# A minibinder against a bacterial DUF4360 domain-containing protein

The starting design is an 82-residue minibinder that rests its first helix and third strand against the β-strands of a bacterial DUF4360 domain-containing protein. All structures and effects of sequence changes described here are computed, not measured.

Target sequence: MTWLLRSLLACAGLLCLPAQAQESNGCPAGSYSVISSPDGTTLSILFDQFTVANNANAVSGAQRKVCRITSPLNLPAGYSIGVYRVDYRGFAKLAAKQETALDVQYFLGPRDNAHGRAFKRKIKGPHENDYLFTENIGAGQMKRVGCGAAARLDVSITLSLDGELRRGAAMASLDTTDAAPGAALVYHLNLKPCPS

Starting design: MSEGDHRAEVRVFQGGELVIDFDVEIDEDEDISFDLKNHSVPFPSLDADFDVVDKARDQLEKKFKENPDLFRPDGPPIELEV

The two are predicted to dock like this:
Amino acid sequence: MTWLLRSLLACAGLLCLPAQAQESNGCPAGSYSVISSPDGTTLSILFDQFTVANNANAVSGAQRKVCRITSPLNLPAGYSIGVYRVDYRGFAKLAAKQETALDVQYFLGPRDNAHGRAFKRKIKGPHENDYLFTENIGAGQMKRVGCGAAARLDVSITLSLDGELRRGAAMASLDTTDAAPGAALVYHLNLKPCPS
Amino acid sequence: MSEGDHRAEVRVFQGGELVIDFDVEIDEDEDISFDLKNHSVPFPSLDADFDVVDKARDQLEKKFKENPDLFRPDGPPIELEV
């Protein structure tokens, strides 16, 4: 049993949620951190509370949380920047015929001229383990910003449970473990000098 | 163009008005990349931008599963109502 499992079971066991849907915001103020590496090649997001769960004895239905974050990128003058890899990790506990979906989106660049990507992954039960997904963005698909324009990253992450949720308690999280600390979401950034 | 490069222009309407115009590419893993070209109506928040994109993406995934050949750079723009 991991530290994540014990923490999540405690949270699920304390939820006396009514007929209302689960909390829709996956990253309330103060529950996450955004960390840039000193060389500007990674942007990492750590979450404390980004978990969806149902109580098997509660009202059934889909459970869904969304996290939306804006981060400026520390881009040296005369450089462009692109995203070439996104890693995301967490834990899921699912009975048969239950599933979790992760939907990871971003926009890179200023709001009036941004490039975006969306990645979708599902985990189908039975499942009770950590997960790690890596999304590689090929050089021909990578879009670059900078070279005189401000660089920012707008992120939207949706974590959801679906399927036969009365079949058993289900949960999924986008979180780090104490034993192997690391960001739940890592954007890998390529910096390249501008032409001319 | 290779068989793995499904690309199209997408115009998204809300209440009959164009709200987003973007280019999409769907790769072999069905991951979507999109370049925003035009915001005809300013979105009031980041949430509104992503909500429109989420709805458009759901429709695009369905269209791609049904007929990937709609995703061609020389084809007509794909028009969506969200």
């Amino acid at each position: 049993m991991t530290w994540l499992l014990r923490s999540l079971l405690a949270c699920a066991g304390l939820l006396c949620l009514p007929a209302q849907a689960q909390e829709s915001n996956g990253c309330p103020a103060g529950s996450y951190s955004v960390i840039s590496s000193p060389d500007g090649t990674t942007l990492s997001i750590l979450f404390d509370q980004f978990t969806v769960a149902n109580n098997a004895n509660a009202v059934s239905g889909a459970q869904r949380k969304v996290c939306r974050i804006t981060s400026p990128l520390n881009l040296p003058a005369g450089y462009s920047i692109g995203v070439y890899r996104v890693d995301y990790r967490g834990f899921a506990k699912l009975a048969a015929k239950q599933e979790t979906a992760l939907d990871v989106q971003y926009f890179l660049g200023p709001r009036d001229n941004a490039h975006g990507r969306a990645f979708k992954r599902k985990i189908k039960g039975p499942h009770e383990n950590d997960y790690l997904f890596t999304e590689n963005i090929g050089a021909g698909q990578m879009k670059r910003v900078g070279c005189g324009a401000a660089a920012r990253l707008d992120v939207s992450i949706t974590l959801s449970l679906d399927g036969e949720l009365r079949r058993g308690a289900a949960m999924a999280s986008l979180d780090t473990t104490d034993a192997a600390p690391g960001a739940a979401l890592v954007y890998h950034l390529n910096l390249k000098p501008c032409p001319s | 163009m290779s068989e793995g490069d499904h690309r199209a222009e997408v115009r998204v309407f809300q209440g009959g008005e164009l709200v987003i115009d973007f280019d999409v590419e769907i790769d072999e893993d069905e991951d979507i990349s999109f370049d925003l070209k035009n915001h005809s109506v300013p979105f009031p928040s980041l949430d509104a931008d992503f909500d429109v994109v989420d709805k458009a993406r759901d429709q695009l995934e369905k269209k791609f599963k049904e007929n990937p050949d709609l995703f061609r750079p020389d084809g007509p723009p794909i028009e969506l109502e969200v």

On the binder's helix, Phe50 lies among the target's Arg68, Gln105, Phe107, Asp154, Val155 and Ser156. Binder Asp47, Asp51 and Asp54 form salt bridges with target Arg68, while binder Asp49, Arg57 and Glu61 pair with target Arg111, Asp103 and Lys120, respectively. Each mutant is compared with the parent sequence, meaning the best design up to that point.

## The helix face and its margins

With Asp35Gln+Glu61Lys introduced, the binder's predicted affinity for the target holds steady. Binder residue 35 leaves target Lys143, hydrogen-bonds to target Asn113 and the Ala114 backbone, and touches His115. Binder residue 61 loses its salt bridge to target Lys120. The gains may offset the losses, or neither may matter much, and the parent sequence is kept.

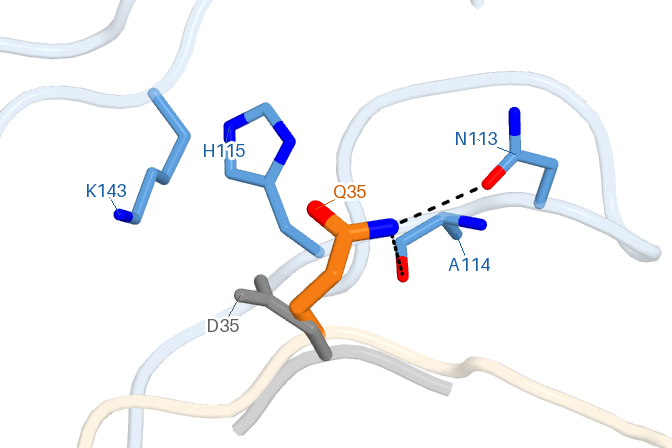
Asp35Gln near target Asn113, Ala114, His115 and Lys143, with the old side chain gray, the new one orange and target residues blue. Throughout, dashed lines are the polar contacts of just the one model drawn; only those that persist from model to model count as bonds in the text.

Leu46Val+Phe50Ser+Arg57Lys is evaluated for its effect on binding, and the prediction is strongly unfavorable. The mutant cannot be placed reliably on the target, so its contacts are unknown. Serine is probably too small to cover the surface under binder Phe50, though the other replacements could also disturb contacts with target Asp154 and Asp103.

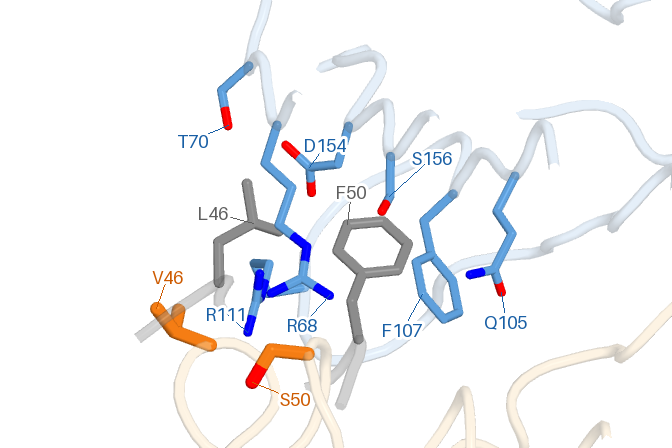
Phe50Ser and Leu46Val laid onto the parent's pose, near target Arg68, Gln105, Phe107 and Asp154.

The modelled interface after Phe50Leu+Arg57Glu+Leu70Pro is plausibly far less stable. Again no dependable arrangement emerges. Leucine lacks the broad face of an aromatic ring, glutamate would put a negative charge beside target Asp103, and proline could strain a binder loop that has no lasting target contact at that position. These possible costs cannot be separated.

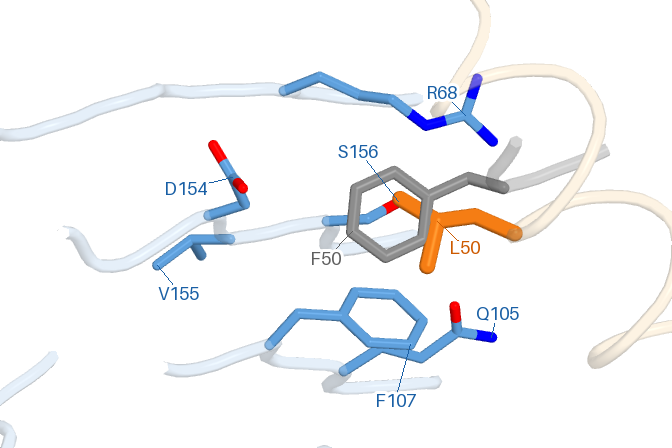
Phe50Leu among target Arg68, Gln105, Phe107 and Ser156.

The binder is altered by Ser33His+Leu46Phe, and its predicted grip on the target stays about as it was. Binder His33 only grazes the target. Binder Phe46 keeps the contact with target Asp154 and extends to Phe107, Arg111 and Arg152, while binder Val53 meets target Gln105. A larger side chain evidently fits at position 46, but the pair brings no clear benefit and is not retained.

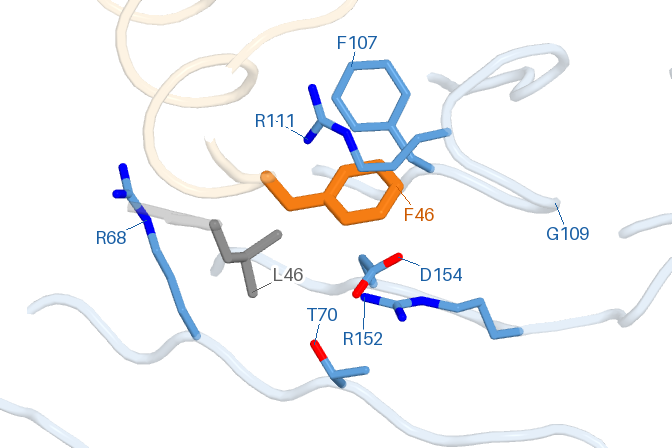
Leu46Phe beside target Phe107, Arg111, Arg152 and Asp154.

With Asp27Asn+Leu46Tyr+Val53Glu introduced, predicted affinity falls sharply. The binder's position is too uncertain to assign contacts. Binder Asp27 has no regular partner on the target, and position 46 has already accepted a ring, so one suspect is the new charge at 53, close to target Gln105 and Phe107. Tyrosine's hydroxyl could also be poorly accommodated.

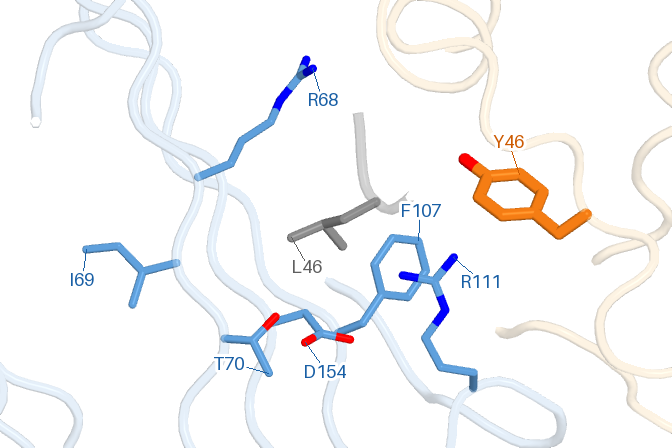
Leu46Tyr laid onto the parent's pose, near target Arg68, Phe107, Arg111 and Asp154.

For Asp47Asn, the computed call on binding is neutral. The salt bridge to target Arg68 gives way to a backbone hydrogen bond with the same residue. Binder Asp51 and Asp54 also pair with that arginine, which may make this charge dispensable. The parent sequence is still the starting design.

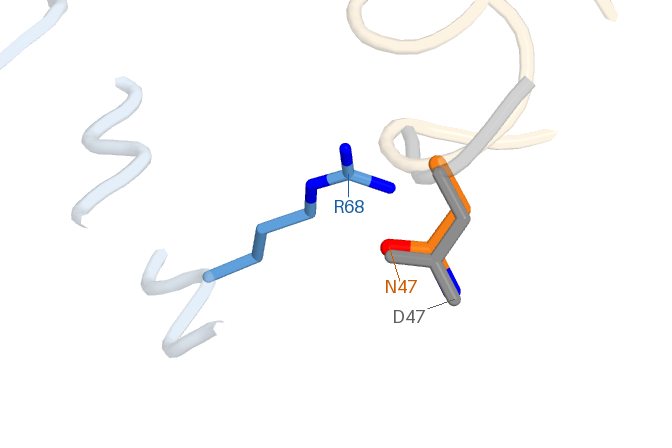
Asp47Asn next to target Arg68.

## The connecting loop and the adjoining helix

The modelled interface after Asn38Lys is plausibly more stable. Neither side chain makes a lasting target contact from this binder loop position, so the contacts do not explain the gain. This mutant becomes the parent sequence.

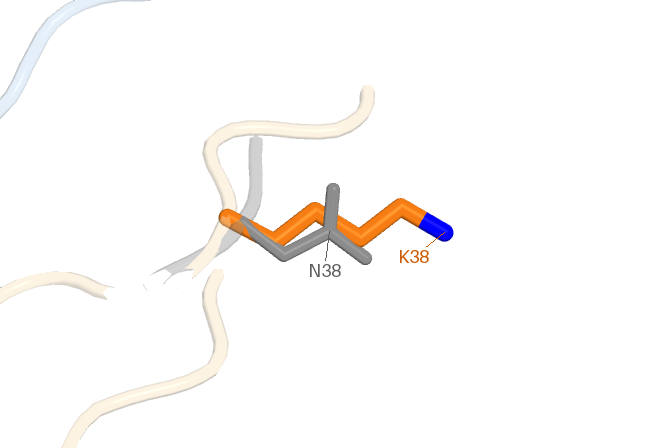
Asn38Lys, with the old binder laid onto the new pose and no target residue close enough to draw.

The binder is altered by Asp31Ser+Ser45Gln+Phe50His, and its predicted grip is loosened. The first replacement removes a salt bridge to target Arg121, and the second loses a backbone hydrogen bond to target Arg111. Binder His50 hydrogen-bonds to target Gln105 and still touches Arg68, Phe107 and Ser156, but no longer reaches Tyr106, Asp154 or Val155. The smaller, more polar ring may therefore share the blame with the lost bonds.

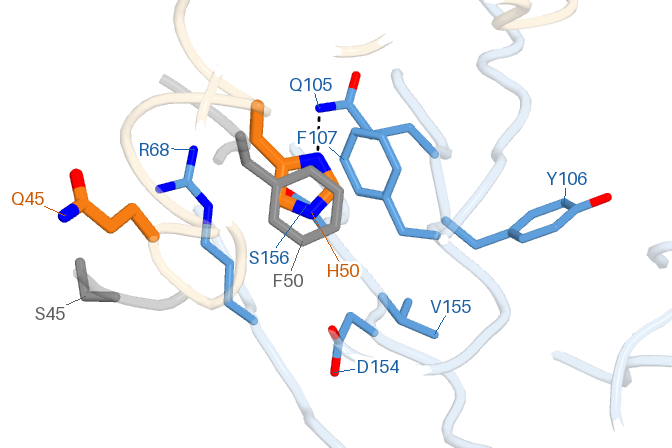
Phe50His and Ser45Gln, with target Arg68, Gln105, Phe107 and Ser156.

With Phe50Lys introduced, predicted affinity drops steeply. No trustworthy complex is obtained, and here a single replacement is responsible. A flexible, positive side chain probably cannot reproduce the ring's broad packing, and it would sit close to the like charge of target Arg68. The parent sequence keeps Phe50.

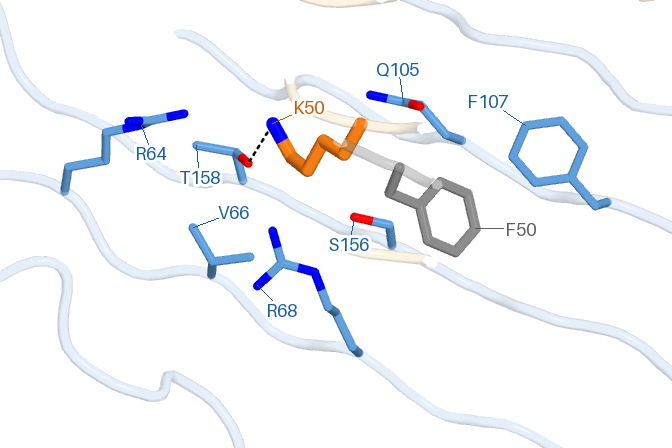
Phe50Lys near target Arg68, Gln105, Phe107 and Ser156.

## The third strand and the surface around target Phe107

Phe34Ile+Lys37Leu+Asp49Leu is evaluated for its effect on binding, and the prediction is strongly favorable. Where binder Lys37 had no lasting contact, Leu37 lies against target Phe107, Gly116 and Arg117. Backbone hydrogen bonds now join binder Leu37 to target Gly116 and binder Ile34 to target Ala118, as between neighboring strands of a sheet. Binder Ile32 and Ser33 add contacts along target Lys120 and Arg121.

On the helix, residue 49 trades its salt bridge with target Arg111 for packing against target Phe107, which binder Leu36 no longer touches. Two new leucines covering that ring plausibly support the strand pairing, although no replacement can be credited alone. All three join Lys38 in the parent sequence.

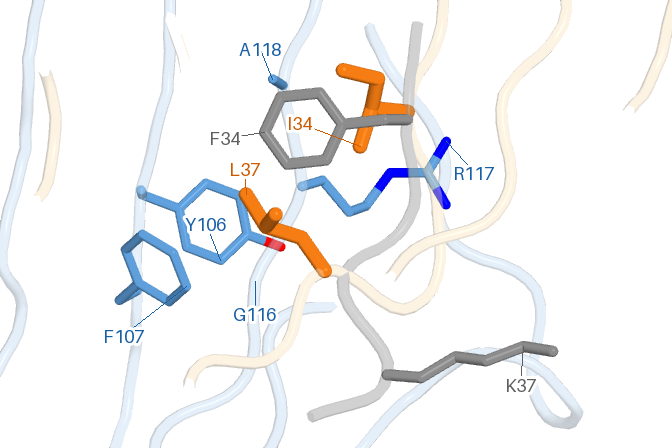
Lys37Leu and Phe34Ile, with the old binder laid onto the new pose, beside target Phe107, Gly116, Arg117 and Ala118.

The modelled interface after Leu37Glu+Val41Arg+Leu46Ala is plausibly less stable. Binder Glu37 forms a salt bridge with target Lys143, while binder Leu36 takes over the contacts with target Phe107 and Gly116, suggesting that the strand has slipped. Binder Ala46 retains target Asp154 but loses Arg68 and Ile69, and binder Arg41 finds no steady partner. The new salt bridge apparently does not repay the lost packing.

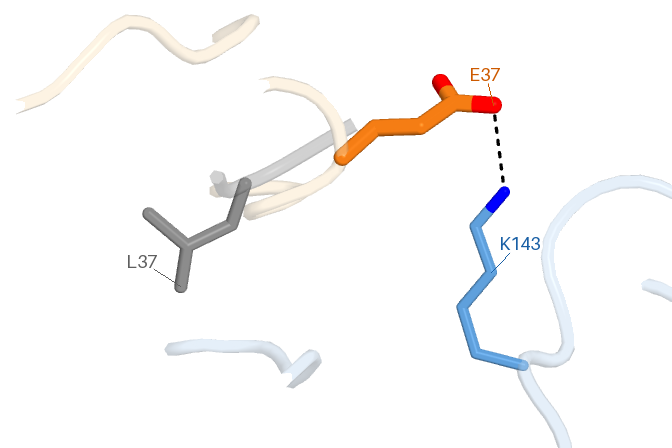
Leu37Glu and target Lys143, with the old binder laid onto the new pose.

The binder is altered by Ile32Gln+Leu37Tyr+Leu49Trp, and its predicted grip is greatly loosened. Binder residue 37 again turns to target Lys143, leaving target Phe107 and Gly116 to binder Leu36. Binder Gln32 keeps its backbone pairing with target Lys120 but loses the bond to Arg121, and binder Trp49 touches target Phe107 and Ala114. The two bulky rings may be too large for the space the leucines shared.

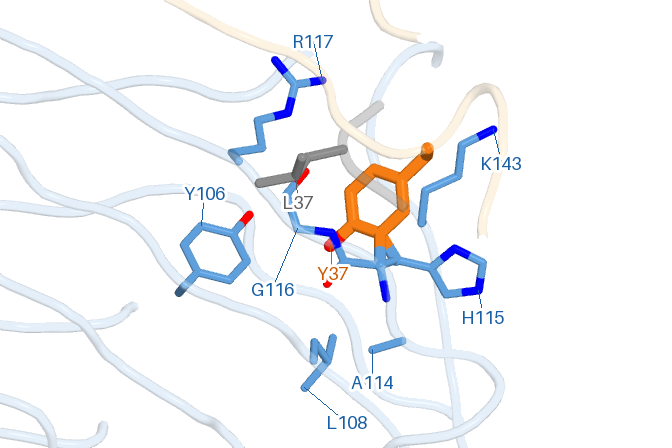
Leu37Tyr with target His115, Gly116, Arg117 and Lys143.

With Lys38Tyr+Pro42Arg+Arg57His introduced, predicted affinity falls a long way. Binder Tyr38 only brushes target His115, against which the parent's lysine now rests. Binder Arg42 gains a salt bridge to target Asp112, but residue 57 loses its bridge to target Asp103 and lies against Ala118 and Lys120. Binder Leu37 also loses its packing with target Phe107 and its bond to Gly116, so part of the cost may be indirect.

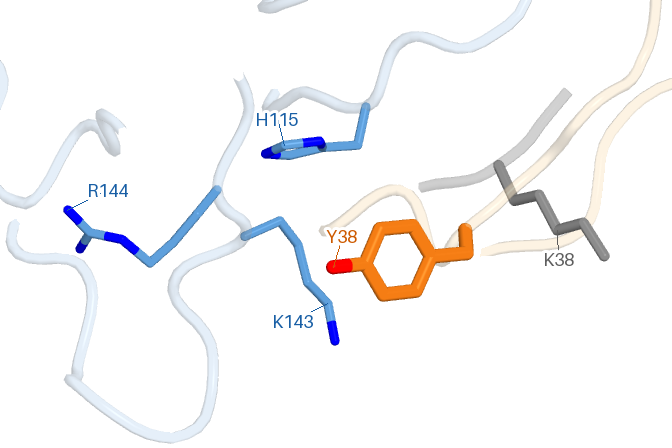
Lys38Tyr, with the old binder laid onto the new pose, near target His115, Lys143 and Arg144.

For Leu36Gly+His39Pro, the computed call on binding is favorable. Binder residue 36 gives up its contact with target Gln141, and Pro39 keeps target Phe107 while releasing Asp112 and Ala114. The new contacts appear elsewhere: binder Lys38 hydrogen-bonds to target Asn113, binder Phe50 gains a backbone hydrogen bond with target Gln105, and binder Glu61 pairs with target Lys122. Glycine's flexibility and proline's rigidity may together let the strand and loop settle differently. Both replacements enter the parent sequence.

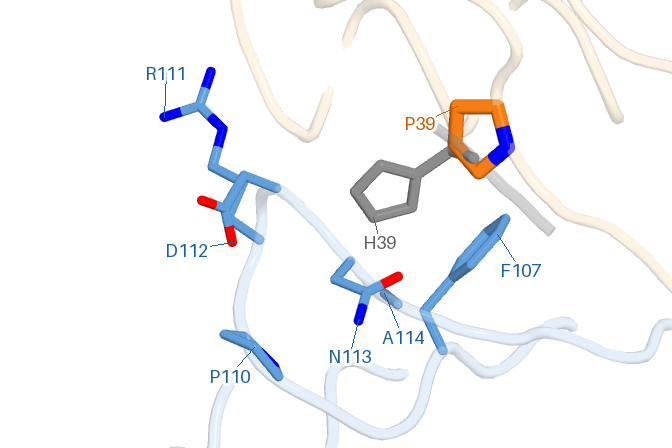
His39Pro beside target Phe107, Asp112, Asn113 and Ala114.

The modelled interface after Leu37Lys+Ser45Ala is plausibly much less stable. Binder Lys37 makes only glancing contact with target Phe107, His115 and Gly116, and its backbone pairing is gone. Farther along the strand, binder Glu30 and Ile32 lose contacts too. Because binder Ser45 hardly reaches target Arg111 in the parent, losing the leucine is the likelier cause.

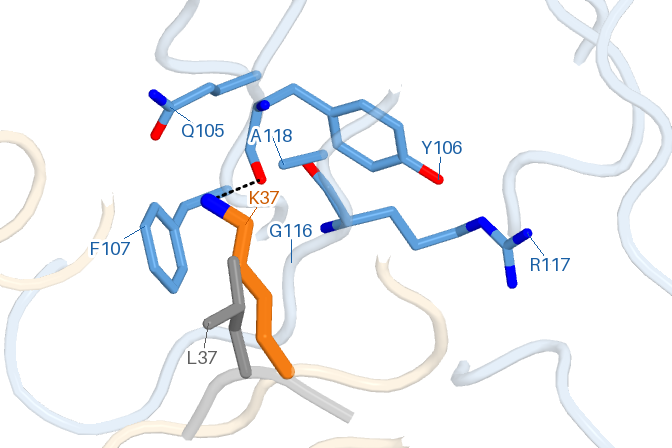
Leu37Lys near target Phe107, Gly116 and Arg117.

The binder is altered by Leu49Ile+Phe50Thr, and its predicted grip is much weakened. Binder Ile49 still touches target Phe107. Binder Thr50 hydrogen-bonds to target Arg68 and meets Gln105 and Ser156, but loses Phe107, Asp154 and Val155. Binder Asp54 also ends up near the like charge of target Asp103, and the third strand sheds contacts. The missing ring is the probable main cost, and the parent sequence stands.

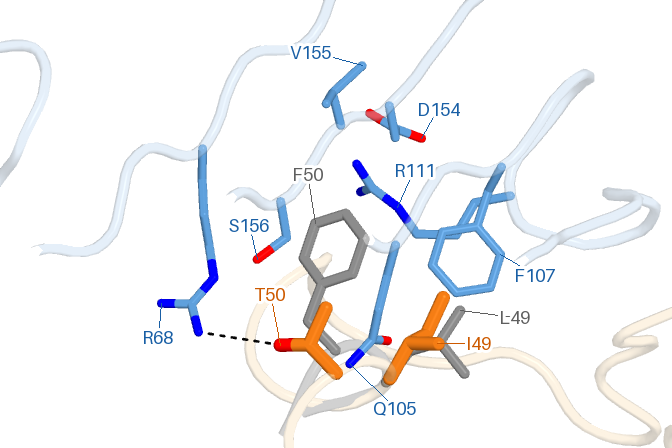
Phe50Thr and Leu49Ile among target Arg68, Gln105, Phe107 and Ser156.

## The whole interface

The best design overall carries Phe34Ile+Leu36Gly+Lys37Leu+Asn38Lys+His39Pro+Asp49Leu. It is predicted to bind far better than the starting design, and its interface is modelled with confidence.

Final design: MSEGDHRAEVRVFQGGELVIDFDVEIDEDEDISIDGLKPSVPFPSLDALFDVVDKARDQLEKKFKENPDLFRPDGPPIELEV

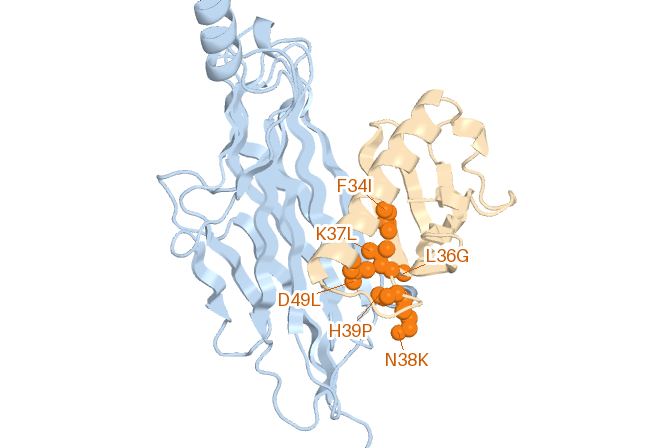
The final complex, with the target pale blue, the binder pale orange and side chains that differ from the start as orange spheres.

The predictions favor a hydrophobic center around target Phe107, built from phenylalanine at binder position 50 and leucines at 37 and 49. Beside it, they favor a strand whose residues 32, 34 and 37 pair backbone to backbone with target Lys120, Ala118 and Gly116. Binder Ile34, Gly36, Lys38 and Pro39 accompany this arrangement, although only Lys38 shows a benefit in isolation.

Around that center, the preferred designs match the target's charges, with acidic binder residues 51 and 54 facing target Arg68, binder Arg57 facing target Asp103, and binder Glu30 and Glu61 facing target lysines. The negative charges at 47 and 61 appear dispensable in the starting design, whereas every mutant that replaces Arg57 fares far worse, always alongside other replacements.

The predictions argue against small, aliphatic or polar side chains at binder position 50, most directly lysine, and against charged residues or tyrosine at 37. New salt bridges at the rim do not rescue mutants that disturb the central packing or the strand pairing.